Scientist: A phenylalanine on a strand of the target stands out at this site. The protein is human OX-2 membrane glycoprotein, and this is its Ig-like C2-type domain: QPIVSLHYKFSEDHLNITCSATARPAPMVFWKVPRSGIENSTVTLSHPNGTTSVTSILHIKDPKNQVGKEVICQVLHLGTVTDFKQTVNKG

The starting nanobody is: QVQLVESGGGLVQAGGSLRLSCAASGATSSLNVVTWFRQAPGKEREFVAAVRWSGGSTTYLPSVKGRFTISRDNAKNTVYLQMSSLKPEDTAVYYCGGPGLSQSPLAKDYDYWGQGTQVTVSS

Modelled complex:
């Protein structure tokens, strides 16, 4: 069963939303967001114990229209998908 | 508006190799992942391997890791499953599938499936 974290961080005119999943065998991370065209970056790290960590970061420029909206990180592992949800709030 | 067509199945002796192809055509932008499943008679469909359409990362059922390789050829819009060291337990119909506009990676939500290609591994 994957170990998953999902969190976000605002900076001045950017929002980064980070989803990280660790499992054996490698998980995959997908995003379900309210709009298309959002850039993401993904880093994959294989560990000596056979687990793999996948960290995906959504990079949202000018994020005012994301406040109050839900972002879903979907983790695929062994053909099963689990949704991890986060509502973006400006604090 | 996506068609997926599998090919490459057949009869092979244990220890042998086969390469399956999943050719994608049409409006393939929805296919953020392509997944191979297999189904033996009387068994439920079993996840085998998946590849991301962009970036090419992969994952495998543990019992096939090291023996099967999933890959994508961007120029041909085709996903391959290279199978080696085949065992009788690998006998099944192999299907490739992928999502529609939802882009859901969950197979029950996939809109597109190929017809299947039979792999039979004799001892």
């Amino acid at each position: 069963q994957p170990i998953v974290s999902l969190h976000y961080k605002f900076s001045e005119d950017h929002l980064n939303i980070t989803c990280s999943a660790t499992a054996r065998p490698a998980p995959m991370v997908f995003w379900k967001v309210p709009r298309s065209g959002i850039e993401n970056s993904t880093v994959t790290l294989s560990h000596p114990n056979g687990t793999t960590s996948v960290t995906s970061i959504l990079h949202i420029k000018d994020p005012k229209n994301q406040v109050g909206k839900e972002v879903i990180c979907q983790v695929l592992h062994l053909g099963t998908v689990t949704d991890f949800k986060q509502t973006v709030n400006k604090g | 508006q996506v068609q997926l067509v599998e090919s490459g199945g057949g009869l092979v002796q244990a220890g042998g190799s086969l390469r399956l192809s999943c050719a994608a055509s049409g409006a393939t932008s929805s296919l953020n992942v392509v997944t191979w499943f297999r189904q033996a008679p009387g068994k439920e469909r079993e996840f085998v391997a998946a590849v991301r359409w962009s970036g090419g990362s992969t994952t495998y059922l543990p019992s096939v890791k090291g023996r099967f390789t999933i890959s994508r050829d961007n120029a041909k819009n085709t996903v391959y499953l290279q199978m080696s060291s085949l065992k009788p337990e690998d006998t099944a119909v192999y299907y490739c599938g992928g999502p529609g506009l939802s882009q859901s990676p969950l197979a029950k939500d996939y809109d597109y499936w190929g017809q299947g290609t039979q792999v039979t591994v004799s001892s």

Where does it sit?

Colleague: Numbering each chain sequentially, without an antibody scheme, that residue is Phe30. All three CDRs touch it, while the framework meets the target's loops at Pro25, Leu78 and Gly79. Every structure and binding outcome here is computed rather than measured.

Scientist: Would L101P make the binder hold on more firmly?

Colleague: No, about as firmly, by prediction. Neither leucine nor proline at this CDR3 position keeps a steady target contact, so the start remains our working design.

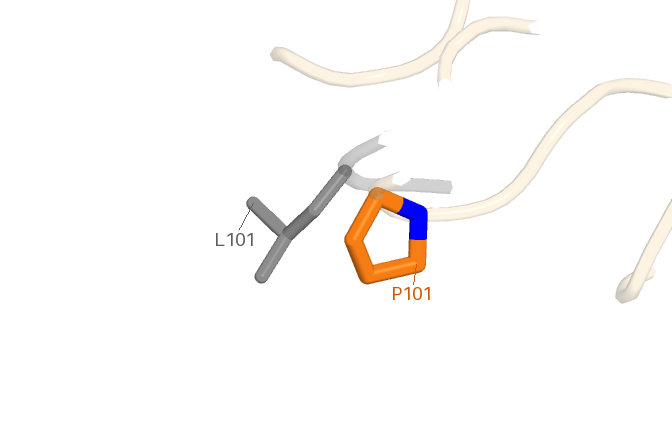
L101P, with no target residue close enough to draw; close-ups show old side chains in gray, new ones in orange and target residues in blue. These views use one predicted model apiece and draw its polar contacts as dashes; some don't hold up in repeat predictions, and the text doesn't count them.

Scientist: I only have budget for improvements. Does A50R qualify?

Colleague: It doesn't; predicted binding drops sharply. Ala50 in CDR2 lies against the target's Met28, and the variant has no reliable pose. A long, charged arginine probably cannot fit there.

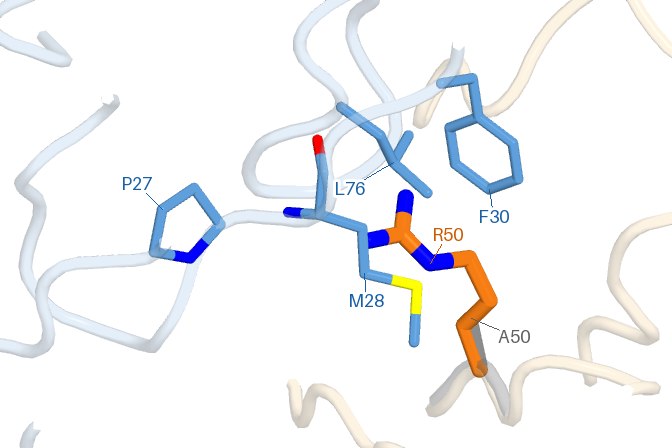
A50R overlaid on the earlier pose, near target Met28, Phe30 and Leu76.

Scientist: How does V33F+R52F+P105S alter recognition?

Colleague: Predicted recognition worsens, and placement becomes uncertain. All three original residues touch the target's Phe30, and Arg52 also hydrogen-bonds to its Val29 backbone, which a phenylalanine side chain cannot do. No single swap can be blamed.

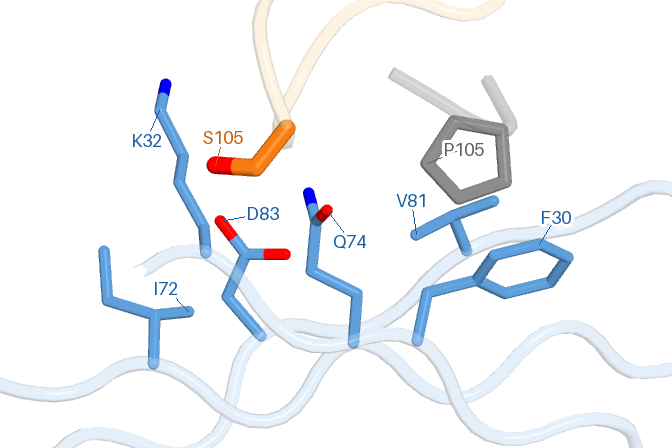
P105S overlaid on the earlier pose, near target Phe30, Gln74 and Val81.

Scientist: Might N32Y+V33R+S102L bind more poorly?

Colleague: Yes, poorer binding is expected, with no dependable pose. Asn32 and Val33 in CDR1 rest against the target's Phe30, so larger replacements may crowd it. Ser102 in CDR3 has no steady contact to lose.

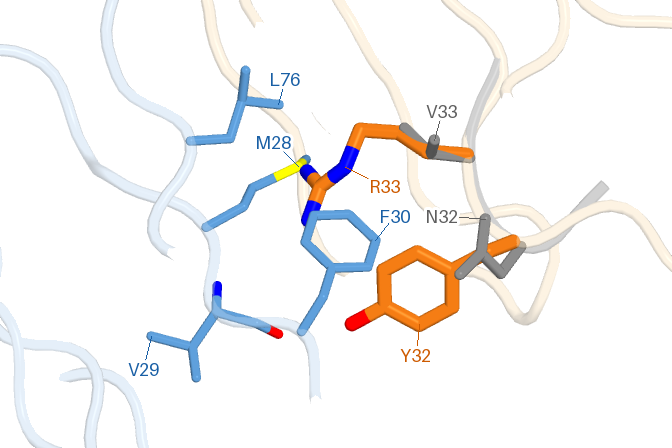
N32Y and V33R overlaid on the earlier pose, near target Met28 and Phe30.

Scientist: Would V51L+R52Y grip more firmly?

Colleague: No, far less firmly in the model, which cannot settle on a pose. Val51 only grazes the target's Met28, but Arg52 spans Met28, Val29 and Phe30. A rigid tyrosine may be unable to copy that reach.

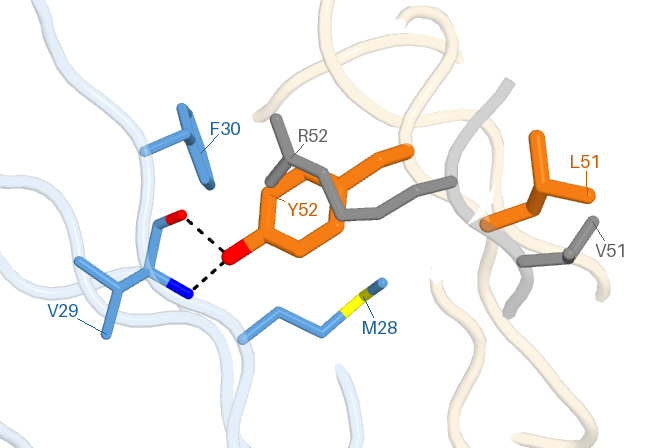
R52Y and V51L beside target Met28, Val29 and Phe30.

Scientist: Does N32V+D109E earn a place in the budget?

Colleague: It does; predicted binding rises, and this becomes the working design. Val32 touches the target's Phe30 as asparagine did, while CDR3 position 109 has no steady contact either way. A nonpolar side chain may suit the ring, but the swaps aren't separated.

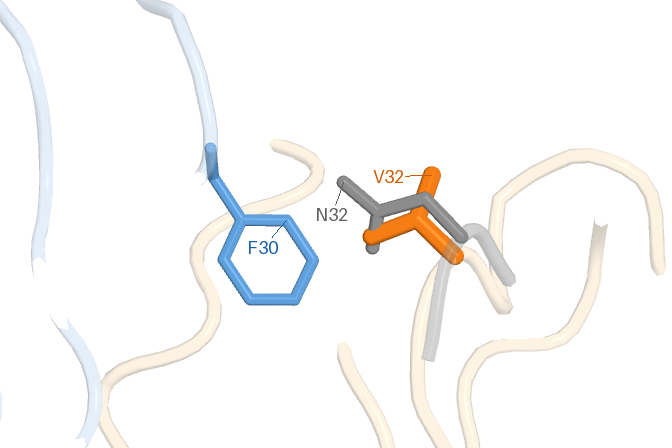
N32V beside target Phe30.

Scientist: What does R52A do to recognition?

Colleague: It worsens in the prediction. Arginine's bond to the target's Val29 backbone and its contact with Phe30 vanish, leaving alanine just brushing Met28. The binder's Ala50 also loses Met28. This lone swap suggests that arginine's length and hydrogen-bonding tip matter.

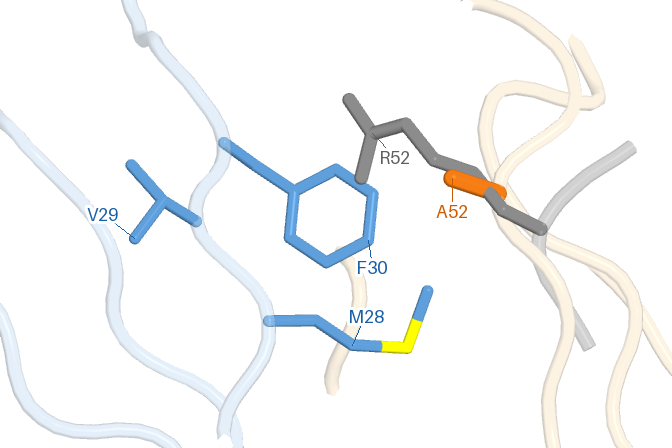
R52A beside target Met28, Val29 and Phe30.

Scientist: Should we expect poorer binding from A50D+T58W?

Colleague: Yes, much poorer, with no trustworthy pose. Aspartate brings charge beside the target's nonpolar Met28, and tryptophan adds bulk where CDR2's Thr58 only skims Ala26 and Met28. Either could be responsible.

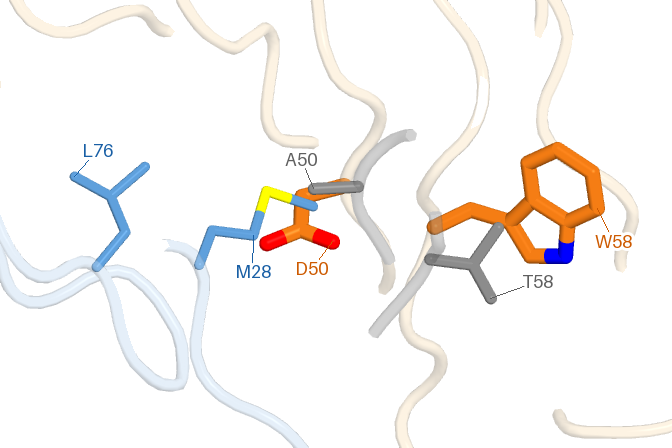
A50D and T58W near target Met28 and Leu76.

Scientist: Would V33S+V51A+T59I tighten the hold?

Colleague: No, the predicted hold is far weaker and the pose unresolved. Isoleucine lacks the hydroxyl that Thr59 in CDR2 can offer the target's Ala26 backbone. Shrinking both valines may also cost contact with Phe30 and Met28.

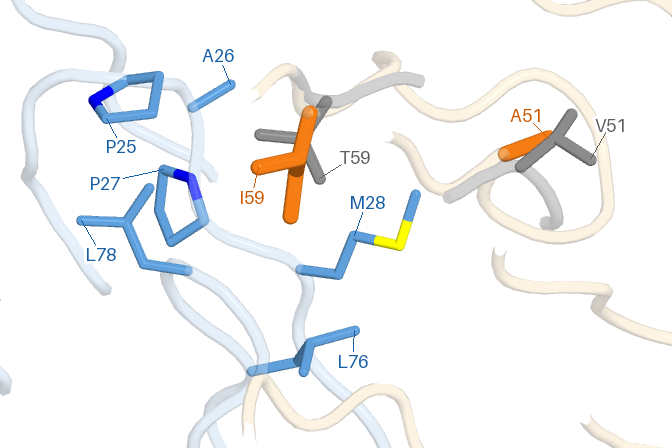
T59I and V51A overlaid on the earlier pose, near target Ala26 and Met28.

Scientist: Is P99K worth paying for?

Colleague: It is; predicted binding improves, so we carry it forward. Pro99 in CDR3 has no steady contact, whereas lysine hydrogen-bonds to the target's Gln74 and lies against Val81, plausibly using its amine and hydrocarbon stem respectively. The pose shifts: the binder's Pro105 lets go, while its Val33 gains Leu76, Phe37 gains Gly79 and Glu109 gains Val81.

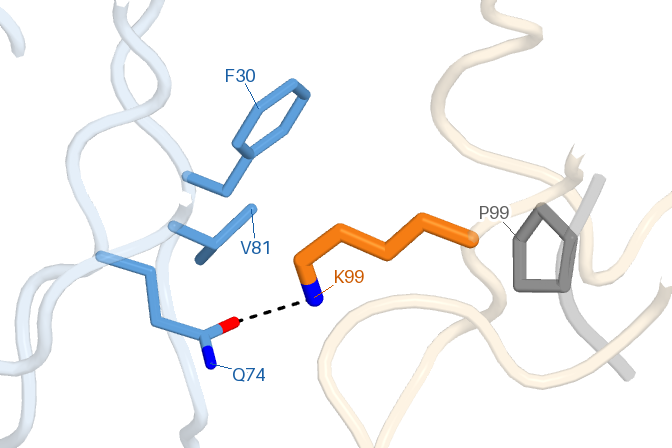
P99K beside target Phe30, Gln74 and Val81.

Scientist: How does T59S+S102A affect recognition?

Colleague: Predicted recognition worsens greatly. Ser59 keeps the bond to the target's Ala26 backbone but leans toward Met28, and position 102 still only brushes the target's Lys32. Elsewhere, Lys99 loses its bond to Gln74, and the binder's Glu109 and Tyr110 lose contacts. Threonine's methyl may help seat the binder, though that isn't isolated.

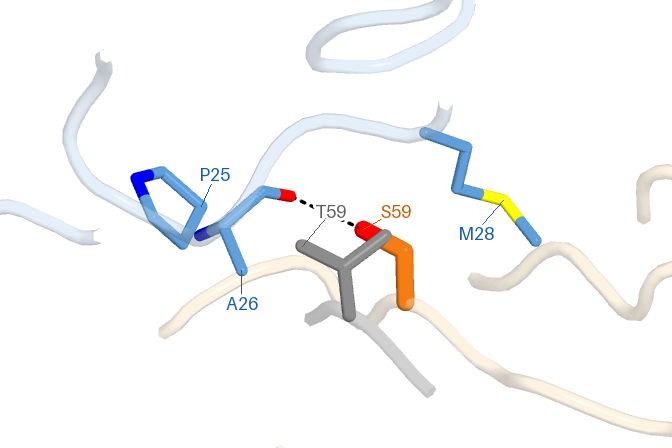
T59S beside target Pro25, Ala26 and Met28.

Scientist: Might K99S+Q103L weaken binding?

Colleague: Yes, weaker binding is expected, in a different pose. Leu103 in CDR3 reaches the target's Phe30, but Ser99 keeps neither Gln74 nor Val81. The new nonpolar contact apparently cannot compensate.

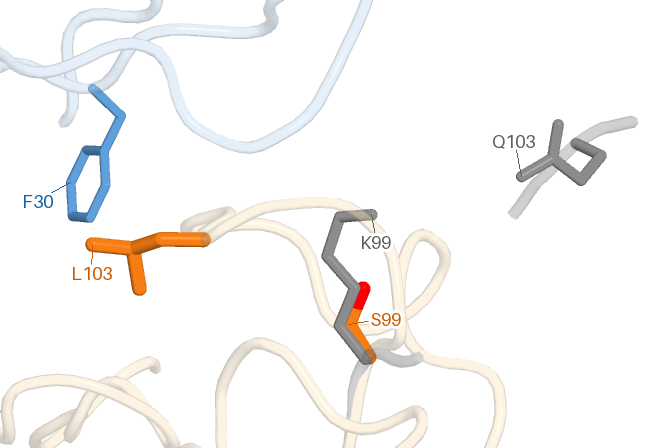
Q103L and K99S near target Phe30, with the old binder overlaid on the new pose.

Scientist: Would V32Q+V33A+Y110A hold more firmly?

Colleague: Yes, more firmly by prediction, making it the working design. Gln32 and Ala33 still touch the target's Phe30, although position 33 loses Leu76, and removing CDR3's Tyr110 sacrifices a bond to the Gly79 backbone. Lys99 gains contact with Gln74, Gln103 replaces Glu109 against Val81, and Lys108 makes a backbone-to-backbone hydrogen bond with Val81. Less bulk may let CDR3 settle closer, but the credit belongs to the whole step.

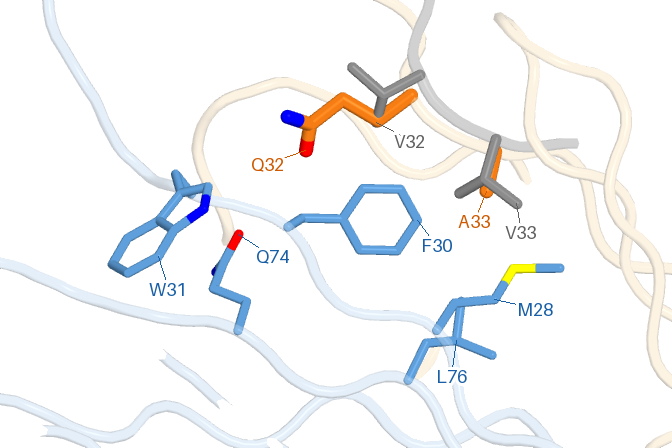
V33A and V32Q near target Met28, Phe30 and Leu76.

Scientist: Does K99A qualify for the budget?

Colleague: It doesn't; predicted binding falls steeply, and no convincing pose remains. Lys99 now touches the target's Phe30, Gln74 and Val81 and bonds to Gln74. Alanine has neither the reach nor the amine, suggesting that lysine anchors this patch.

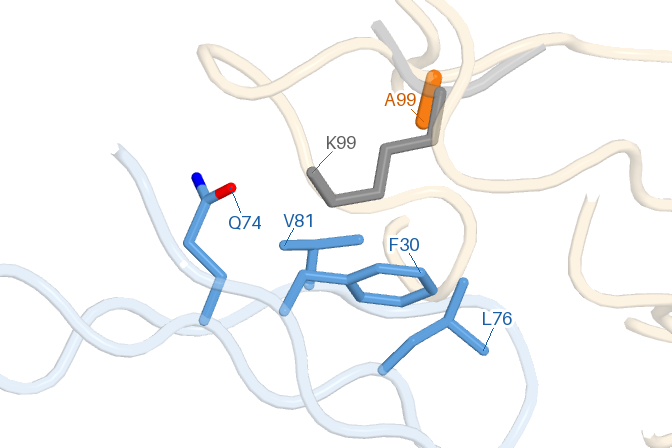
K99A overlaid on the earlier pose, near target Phe30, Gln74 and Val81.

Scientist: How does A33R+R52L+L101F change recognition?

Colleague: It becomes far worse in the model, with placement uncertain. Arg33 may crowd the target's Phe30, and leucine cannot supply Arg52's bond to Val29. Leu101 has only glancing contacts to lose.

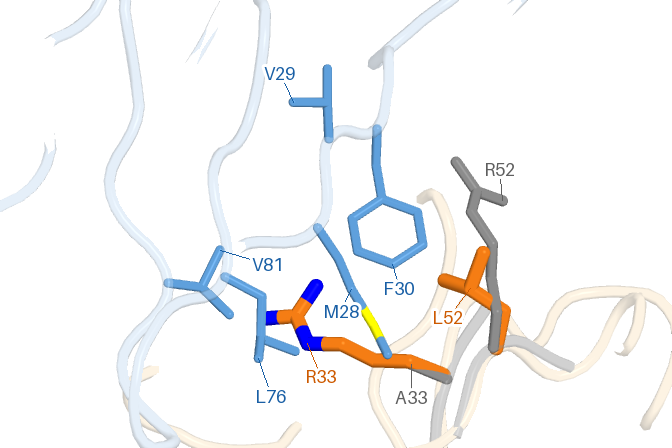
R52L and A33R overlaid on the earlier pose, near target Met28, Val29 and Phe30.

Scientist: Might T59Q+K99W+K108S bind more poorly?

Colleague: Yes, much poorer binding is expected. Gln59 bonds to the target's backbone at Ala26, Leu76 and Leu78, but Trp99 retains only Val81, and Ser108 loses the backbone bond there. The binder's Pro62 and Gln103 lose contacts too. The added bonds seemingly cannot offset those losses.

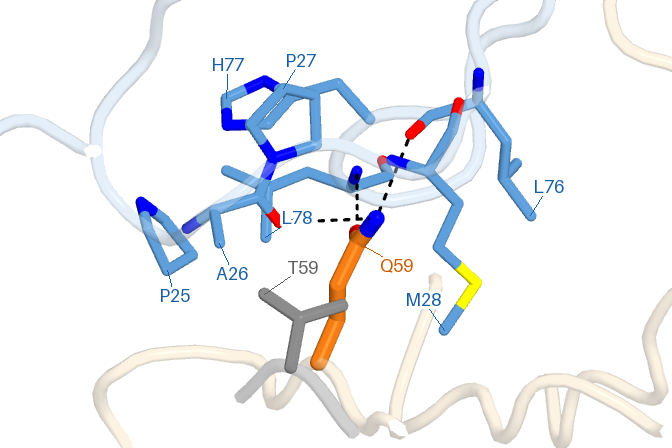
T59Q near target Ala26, Leu76 and Leu78.

Scientist: Would V51Q+L101F give a firmer grip?

Colleague: No, the predicted grip is similar, so the working design stays. Gln51 grazes the target's Met28 as valine did, and Phe101 meets its Pro34. The binder's Gln32 gains a bond to the Trp31 backbone while Arg52 loses Met28, so gains and losses may cancel.

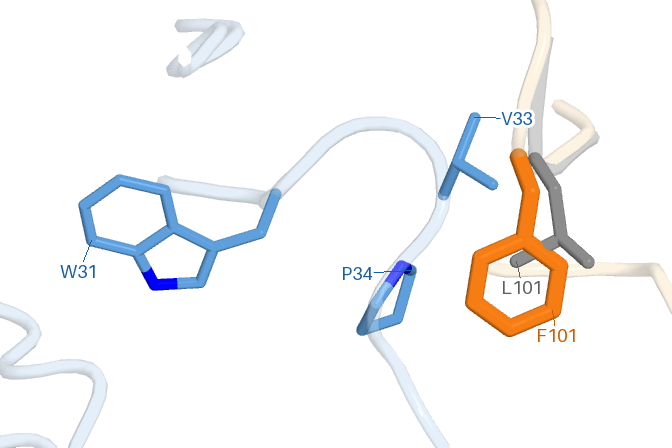
L101F near target Trp31, Val33 and Pro34.

Scientist: Would you spend the budget on T59D?

Colleague: No; predicted binding drops heavily. Aspartate abandons the target's Ala26 for the stretch from Leu76 to Gly79, bonding to the backbone at Leu78 and Gly79. The pose shifts, bringing some new contacts, but the binder's Phe37 loses Gly79, Phe47 loses Leu78 and Arg52 loses Met28. The charge may pull the binder out of position.

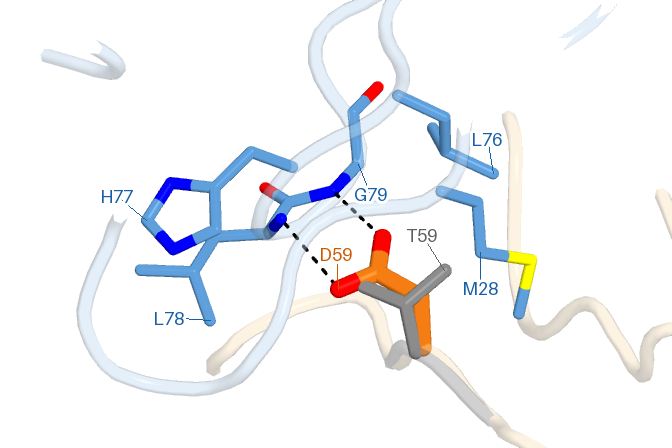
T59D near target Leu76, His77, Leu78 and Gly79, with the old binder overlaid on the new pose.

Scientist: Which design comes out best overall?

Colleague: The one carrying N32Q+V33A+P99K+D109E+Y110A, with a confidently modelled interface and far better predicted binding than the start: QVQLVESGGGLVQAGGSLRLSCAASGATSSLQAVTWFRQAPGKEREFVAAVRWSGGSTTYLPSVKGRFTISRDNAKNTVYLQMSSLKPEDTAVYYCGGKGLSQSPLAKEADYWGQGTQVTVSS

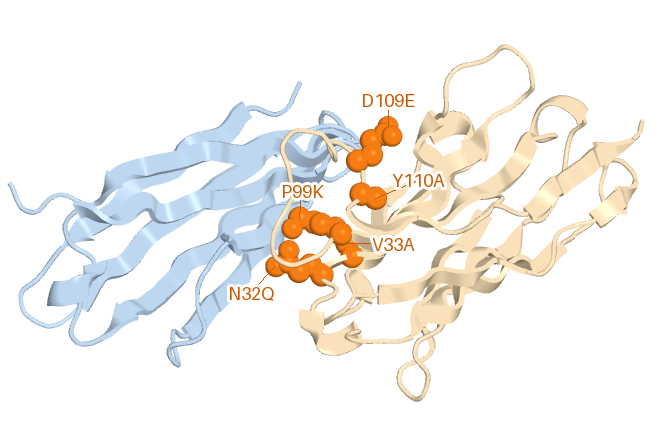
The final complex, with the target pale blue, the binder pale orange and side chains that differ from the start as orange spheres.

Scientist: So what does this target want from a binder?

Colleague: The predictions favor long side chains with hydrogen-bonding tips on either side of its Phe30: Arg52 reaching Met28 and the Val29 backbone, and Lys99 reaching Gln74 and Val81. They also favor threonine at 59, bonded to the Ala26 backbone. Single swaps support all three.

In the best design, the binder's Gln32 and small Ala33 sit against Phe30. Its nonpolar Phe37, Phe47 and Pro62 cover the target's loops at Gly79, Leu78 and Pro25, while Gln103 and the Lys108 backbone hold Val81. Positions 51 and 101 look more tolerant.

The predictions argue against bulk or charge at 50, against replacing Arg52, Thr59 or Lys99, and, on evidence from combined swaps only, against large residues at 33. Extra hydrogen bonds don't appear to help when they come at the expense of these anchors.